Nanobody mutations at the RodZ-like C-terminal domain

Target, a bacterial cytoskeleton protein RodZ-like C-terminal domain-containing protein: MATPSPSEAVKRPQIPAKYVLTVSAQEDSWIKVSIDQGTPSEHTLKAGGQIRLEGQNGFNLLIGNAGGIRLNLDGKPVQVPGKRGEVVNLHLP

Starting nanobody (VHH): EVQLVESGGGLVQPGGSLRLSCVGSGRTLRDYAMGWYRQAPGQEPEFLARIFPAGSTIYADSVKGRFTISRDLAKSTVYLQMDYLKPEDTAVYYCNAVGFEEPKPAWGQGTQVTVSS

The two are predicted to dock like this:
């Protein structure tokens, strides 16, 4: 005599094969980023600009205008410390 | 490590101009985000301008249109051109350098700018 629970194996909606970081500029700015401890790349961003970065383990960022940059990691906003014009280093996740 | 030395400060009348220089040694400045700050007695340091490795620039609203940051990589020098100076611009001016693999900025010793009649 068994009363099986009415549950299904529901796949989780996110499959973490990699991280997706979206960098949005509210003001002209610049970043330097290392993806998965790889070779750094530079990105100049104009106000309104956006770039999408993909990594397996994470990101190390140098953000040249902290108040002018917004970050979104896998759909979730990430706080960027610092004021307009400040340069900050940030490791994600 | 990069070492920075500011120069070009001095006494200037209101409405005048000065160009500050920040000479780096030990490393090329190509890969650094270079900036200028100032500090008046009893106040917190104020960000003024930054030039990034790719050459783009940003400015604090308080000096936009009056101050211009530039650099000469061959001379390892960053400049701050200051026009239409006001008594409120009186401060010690510092440059700094921030590198990707260096968690702390490098700072110069500062150069005094005094705007007075």
């Amino acid at each position: 005599m068994a009363t099986p629970s009415p549950s299904e194996a529901v796949k989780r909606p996110q499959i973490p094969a990699k991280y997706v970081l979206t960098v949005s500029a509210q003001e002209d700015s610049w970043i330097k980023v290392s993806i998965d401890q790889g070779t750094p790349s530079e990105h100049t961003l104009k106000a309104g600009g956006q770039i999408r970065l993909e990594g397996q383990n994470g990101f190390n960022l140098l953000i040249g205008n902290a108040g002018g940059i917004r970050l979104n990691l896998d759909g979730k906003p990430v706080q960027v410390p610092g004021k307009r014009g400040e340069v900050v280093n940030l490791h994600l996740p | 490590e990069v070492q920075l030395v500011e120069s070009g400060g001095g006494l200037v009348q209101p409405g005048g101009s000065l160009r500050l220089s920040c000479v780096g040694s030990g490393r090329t400045l190509r890969d650094y985000a270079m900036g200028w700050y100032r500090q008046a007695p009893g106040q917190e340091p104020e960000f003024l301008a930054r030039i990034f490795p790719a050459g783009s620039t940003i400015y604090a609203d308080s000096v936009k249109g009056r101050f211009t940051i530039s650099r000469d990589l061959a001379k390892s020098t960053v400049y701050l051109q200051m026009d239409y100076l006001k008594p409120e611009d009186t401060a010690v001016y510092y440059c700094n350098a921030v590198g990707f693999e260096e968690p702390k900025p490098a700072w110069g010793q500062g150069t005094q700018v005094t705007v007075s009649s």

The site is a set of target strands bearing W30, K32 and L62, bordered by loops that supply G64, N65, R84, G85 and V87. At the start, the binder's F52 and P53 (CDR2) rest on target W30, and its R50 hydrogen-bonds to the backbone of target G85. Binder F100 (CDR3) lies across target K32, V33, S34, P40 and L62. Numbering is sequential along each chain, with no antibody scheme, and all mutations are in the binder. Every structure and ranking here comes from computation, and no affinity has been measured.

The first mutant, T28->S, ranks about level with the starting design, which remains the parent. Neither side chain at this CDR1 position keeps a steady contact with the target, so the lost methyl group probably matters little.

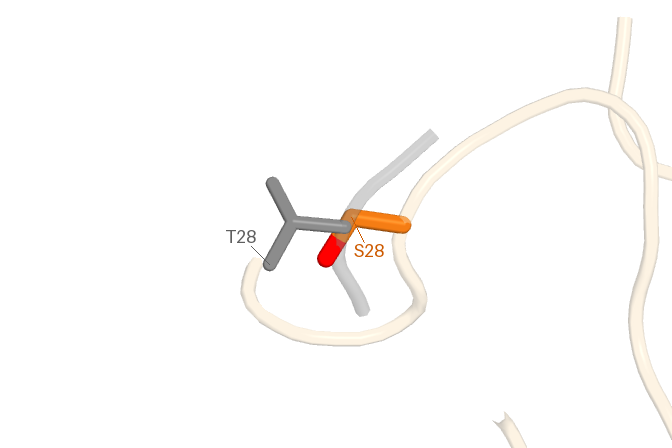
T28->S, with the old side chain in gray and the new in orange; target residues are blue in close-ups, though none is near enough to appear here. Only one of the repeated predictions is pictured each time, with dashes for its possible hydrogen bonds; some don't hold up in repeat predictions, and the text doesn't count them.

A33->L with V98->W ranks far higher and becomes the parent. In CDR1, A33 only grazes target V87, whereas leucine reaches target W30, L62, G64 and V87, plausibly filling a hydrophobic gap. Tryptophan at 98 meets the same target residues as valine, L62 and V87. Binder R30 also gains a salt bridge to target E42. This mutant alone cannot divide the credit between its mutations.

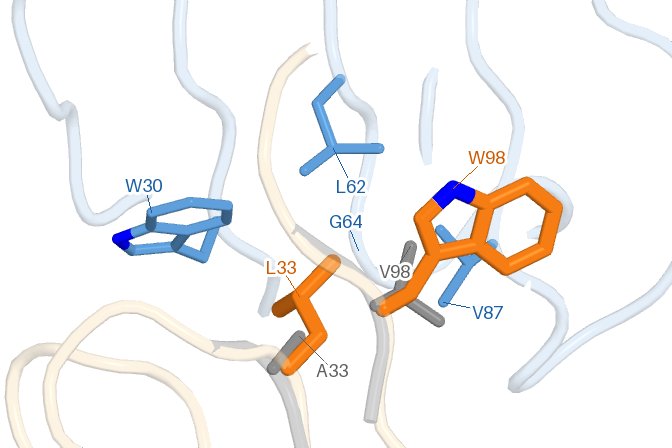
A33->L and V98->W beside target W30, L62, G64 and V87.

Combining L33->G and G99->Y is strongly disfavored by the calculation, which finds no reliable binding pose. Glycine removes the side chain that covers the target's hydrophobic patch. Tyrosine adds a large ring where CDR3's G99 just brushes target L62. Lost packing, crowding or both could be responsible.

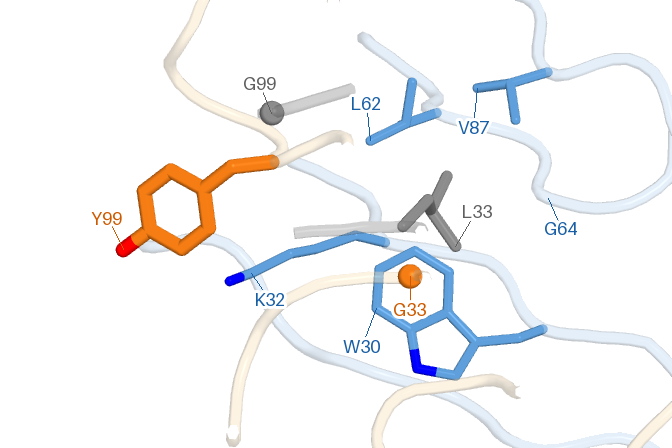
L33->G and G99->Y with target W30, K32, L62, G64 and V87.

With R50->W and F100->Y, predicted affinity is much lower, and the binder's placement is uncertain. The parent's R50 hydrogen-bonds to the target backbone at G64 and G85, which a rigid indole is unlikely to reproduce. Tyrosine adds a hydroxyl to the closely surrounded F100 ring, where it may lack room or a partner. Either could account for the drop.

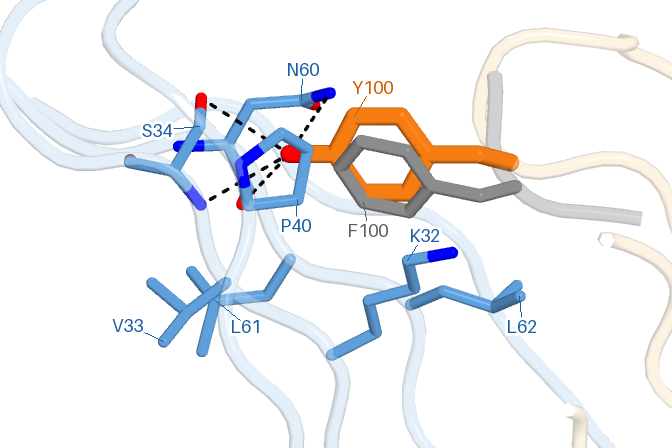
F100->Y among target K32, V33, S34, P40, N60 and L62.

The CDR2 mutant carrying F52->S and A54->D outperforms the parent in silico, and both mutations are carried forward. Serine keeps the contact with target W30 but gives up phenylalanine's contacts with target S29 and G64. Where A54 hardly reaches the target, aspartate lies against W30 and hydrogen-bonds to T44. Elsewhere, new hydrogen bonds join the binder's Y59 backbone to target R84 and binder E101 to target N60. A smaller residue at 52 and a polar anchor at 54 may together let the loop settle better.

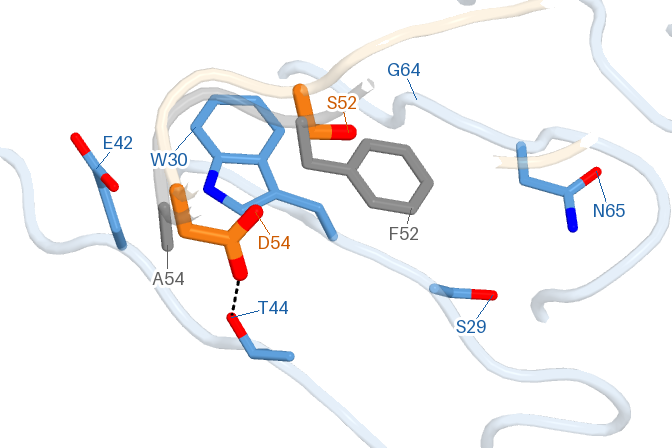
F52->S and A54->D near target S29, W30, T44 and G64.

Reverting L33->A on its own ranks far lower. Alanine loses target W30, L62 and G64, leaving only a glancing contact with V87. This isolates leucine as a major contributor, most likely because it buries that nonpolar surface.

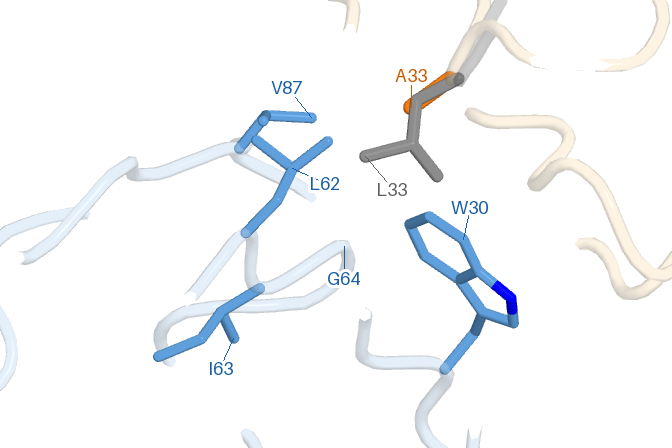
L33->A facing target W30, L62, G64 and V87.

F100->R is expected to hurt badly, and the complex can no longer be modelled with confidence. The parent's phenylalanine spreads over target K32 to S34, P40 and N60 to L62. Arginine probably fits this surface less well than an aromatic ring, and it would bring a positive charge near target K32.

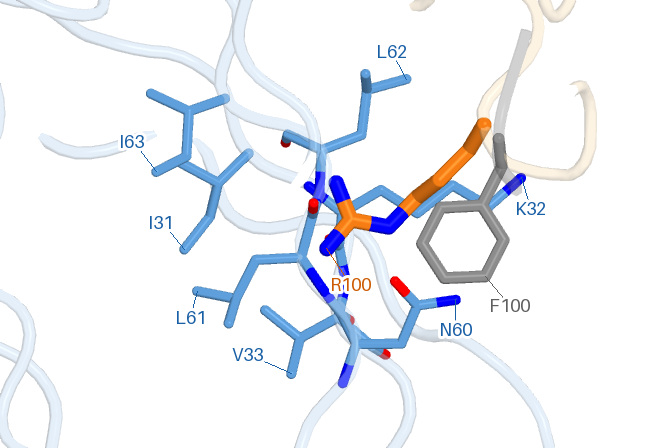
F100->R laid onto the parent's pose, with target K32, V33, N60 and L62.

Together, D54->M and E101->L underperform by a wide margin in silico. Methionine touches target W30 and E42 but loses the hydrogen bond to T44. Leucine stays against target N60 without glutamate's hydrogen bond. The salt bridge from binder R30 to target E42 also disappears. Nonpolar contact seems a poor substitute for these polar links, though the two mutations are not separated.

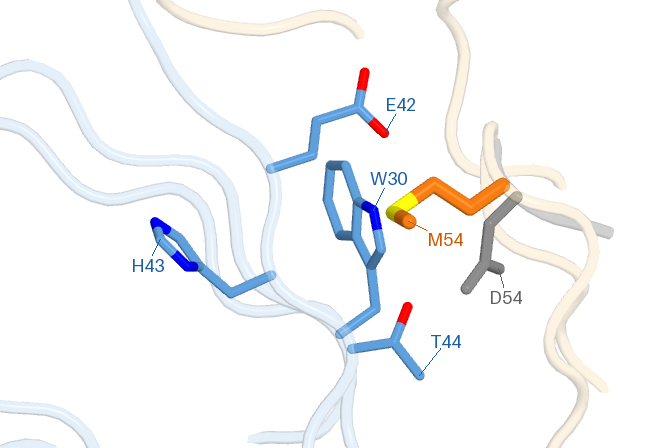
D54->M alongside target W30, E42, H43 and T44.

For D54->V paired with I58->Q, the ranking falls steeply. Valine has no side-chain hydrogen bond to offer target T44 and only skims W30 and E42. In CDR2, I58 rests on target N65 and R84, while glutamine makes just faint contact with the target loops. The binder's R30 salt bridge and Y59 backbone hydrogen bond are lost too, suggesting a broader loosening of the interface.

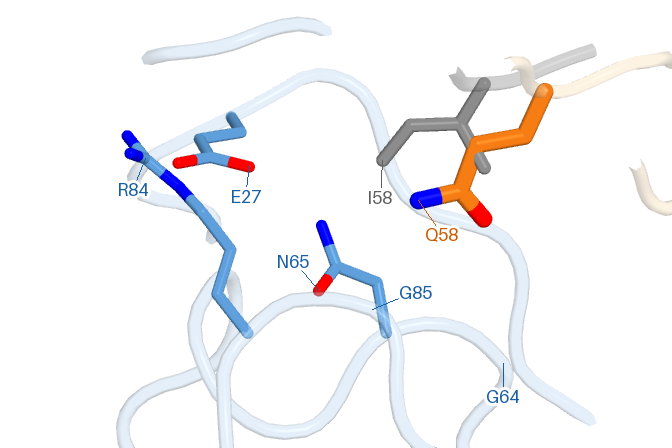
I58->Q near target G64, N65, R84 and G85.

The mutant with W98->V and F100->I ranks lower than the parent. Valine holds target V87 but leaves L62. Isoleucine contacts target W30 and L62 and makes a backbone hydrogen bond to K32, yet gives up much of the ring's footprint, including target V33, S34 and P40. Hydrogen bonds from binder E101 to target N60 and from the binder's E102 backbone to target N89 also go. Either smaller side chain could be the cause.

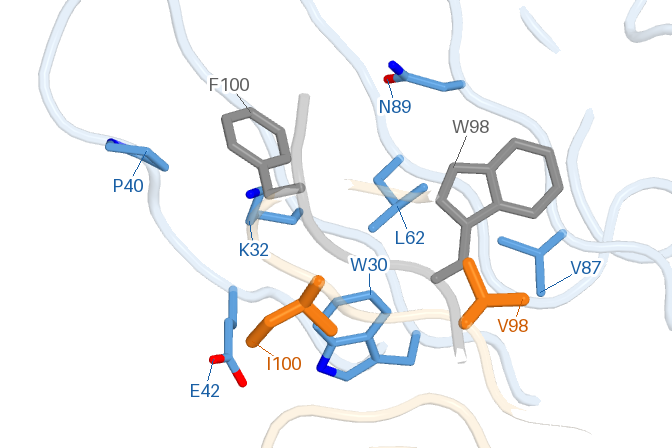
W98->V and F100->I with target W30, K32, P40, L62 and V87.

Made alone, W98->V is favored by the calculation and gives the new parent. Valine contacts target L62 and V87 just as tryptophan does, and binder P103 now meets target N89. The E101 and E102 hydrogen bonds are again lost from the binder, so the contacts do not readily explain the gain. The result points to F100->I as the liability in the previous mutant, and suggests that tryptophan was a passenger when it arrived with L33.

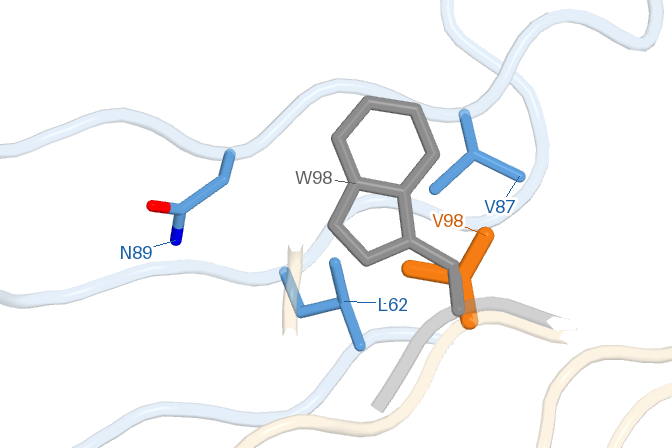
W98->V against target L62, V87 and N89.

R50->E sharply lowers predicted affinity and leaves no dependable pose. Arginine donates a hydrogen bond to the backbone of target G85 and lies along V87. Glutamate is shorter, oppositely charged and unable to donate that bond, which is the likely trouble.

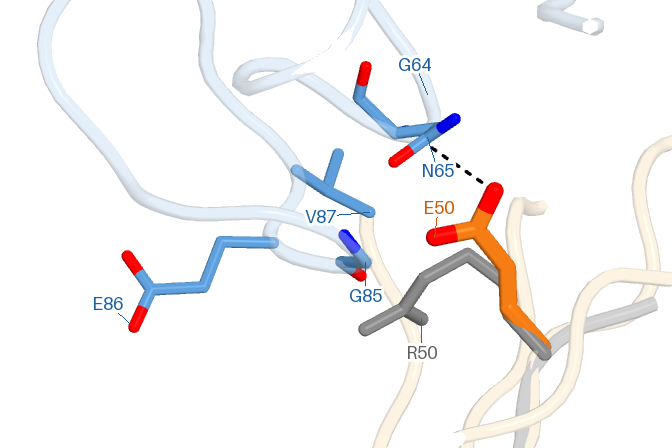
R50->E beside target G64, N65, G85, E86 and V87.

Introducing S52->F and P103->V puts the mutant far below the parent. Phenylalanine regains target G64, but binder L33 loses that same contact, binder D54 comes off target W30, and the binder's R30 salt bridge breaks. In CDR3, valine fails to keep proline's contact with target N89. The ring may displace its neighbors, although losing proline's rigidity could matter as well.

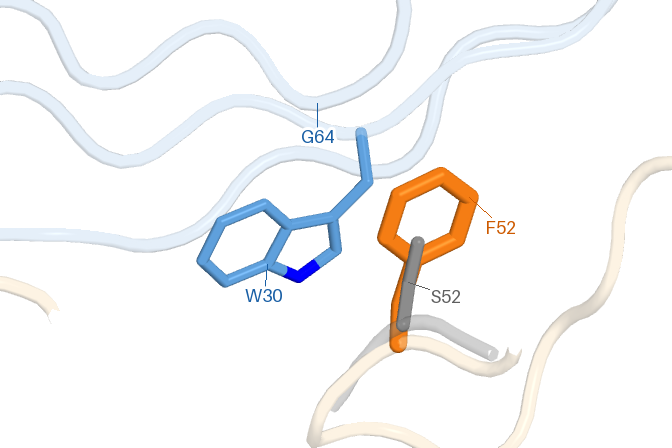
S52->F next to target W30 and G64.

P53->S plus I58->V is heavily disfavored, with no trustworthy model of the complex. In the parent, P53 sits on target W30 and I58 on target N65 and R84. Both mutations remove nonpolar surface, and serine may make CDR2 more flexible, but their separate effects are unknown.

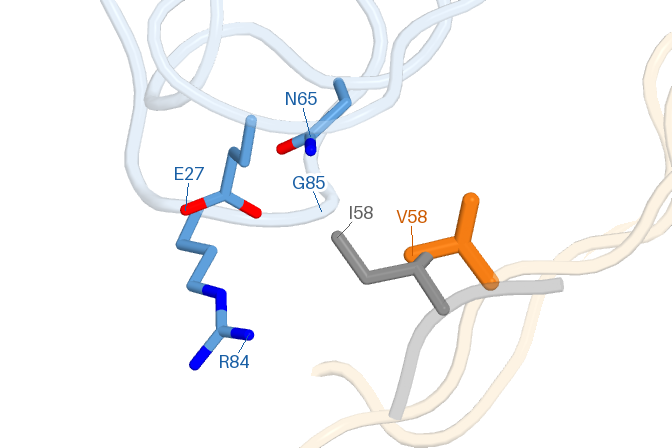
I58->V with target E27, N65, R84 and G85.

S52->D and I58->A are together expected to hurt considerably. Aspartate still touches target W30, as serine does, but places a charge close to binder D54. Alanine makes no lasting target contact, and the bond from the binder's Y59 backbone to target R84 vanishes. Added contacts from binder R50 to target G64 and N65 evidently do not compensate.

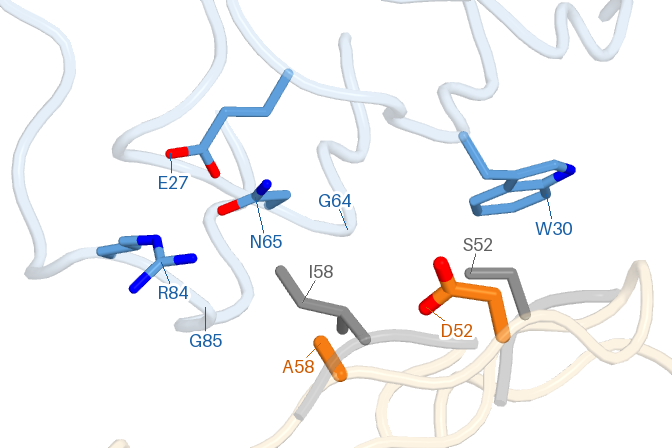
S52->D and I58->A near target W30, G64, N65 and R84.

The isomeric swap L33->I greatly underperforms in silico. Isoleucine retains target W30, L62 and V87 but misses G64. Binder I58 and P103 lose target R84 and N89 respectively, although binder E101 recovers its hydrogen bond to target N60. With size and hydrophobicity nearly unchanged, branching closer to the backbone is the probable misfit.

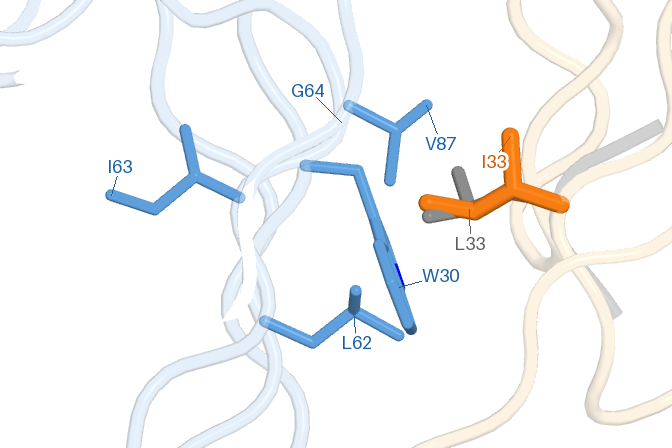
L33->I facing target W30, L62, G64 and V87.

The best design overall is the parent produced by W98->V alone. It differs from the start by A33->L, F52->S and A54->D, ranks far higher than the start, and has a confidently predicted interface.

Final nanobody: EVQLVESGGGLVQPGGSLRLSCVGSGRTLRDYLMGWYRQAPGQEPEFLARISPDGSTIYADSVKGRFTISRDLAKSTVYLQMDYLKPEDTAVYYCNAVGFEEPKPAWGQGTQVTVSS

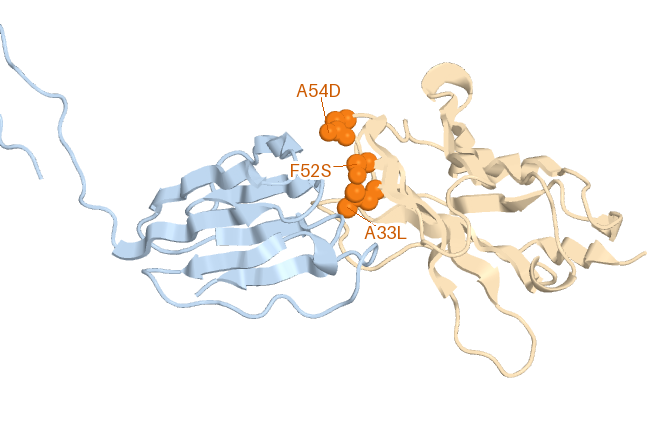
The final complex, with the target pale blue, the binder pale orange and the side chains that differ from the start as orange spheres.

For this target, the predictions favor a binder built around L33, R50 and F100, each supported by a single mutation. Position 33 calls for leucine's particular shape against target W30, L62, G64 and V87, and both alanine and isoleucine rank far lower. Position 50 favors arginine, which reaches the target's G85 backbone, over an acidic residue. Position 100 favors phenylalanine across the strands: arginine is strongly disfavored, and mutants containing tyrosine or isoleucine there also fall behind. At 98, valine is preferred to bulky tryptophan.

The evidence for the rest of CDR2 comes from paired mutations and is less certain. It favors small S52 and rigid P53 on target W30, D54 as a hydrogen-bond partner for target T44, and I58 against target N65 and R84. The calculations argue against crowding position 52, making 54 hydrophobic, or giving 58 a shorter or polar side chain.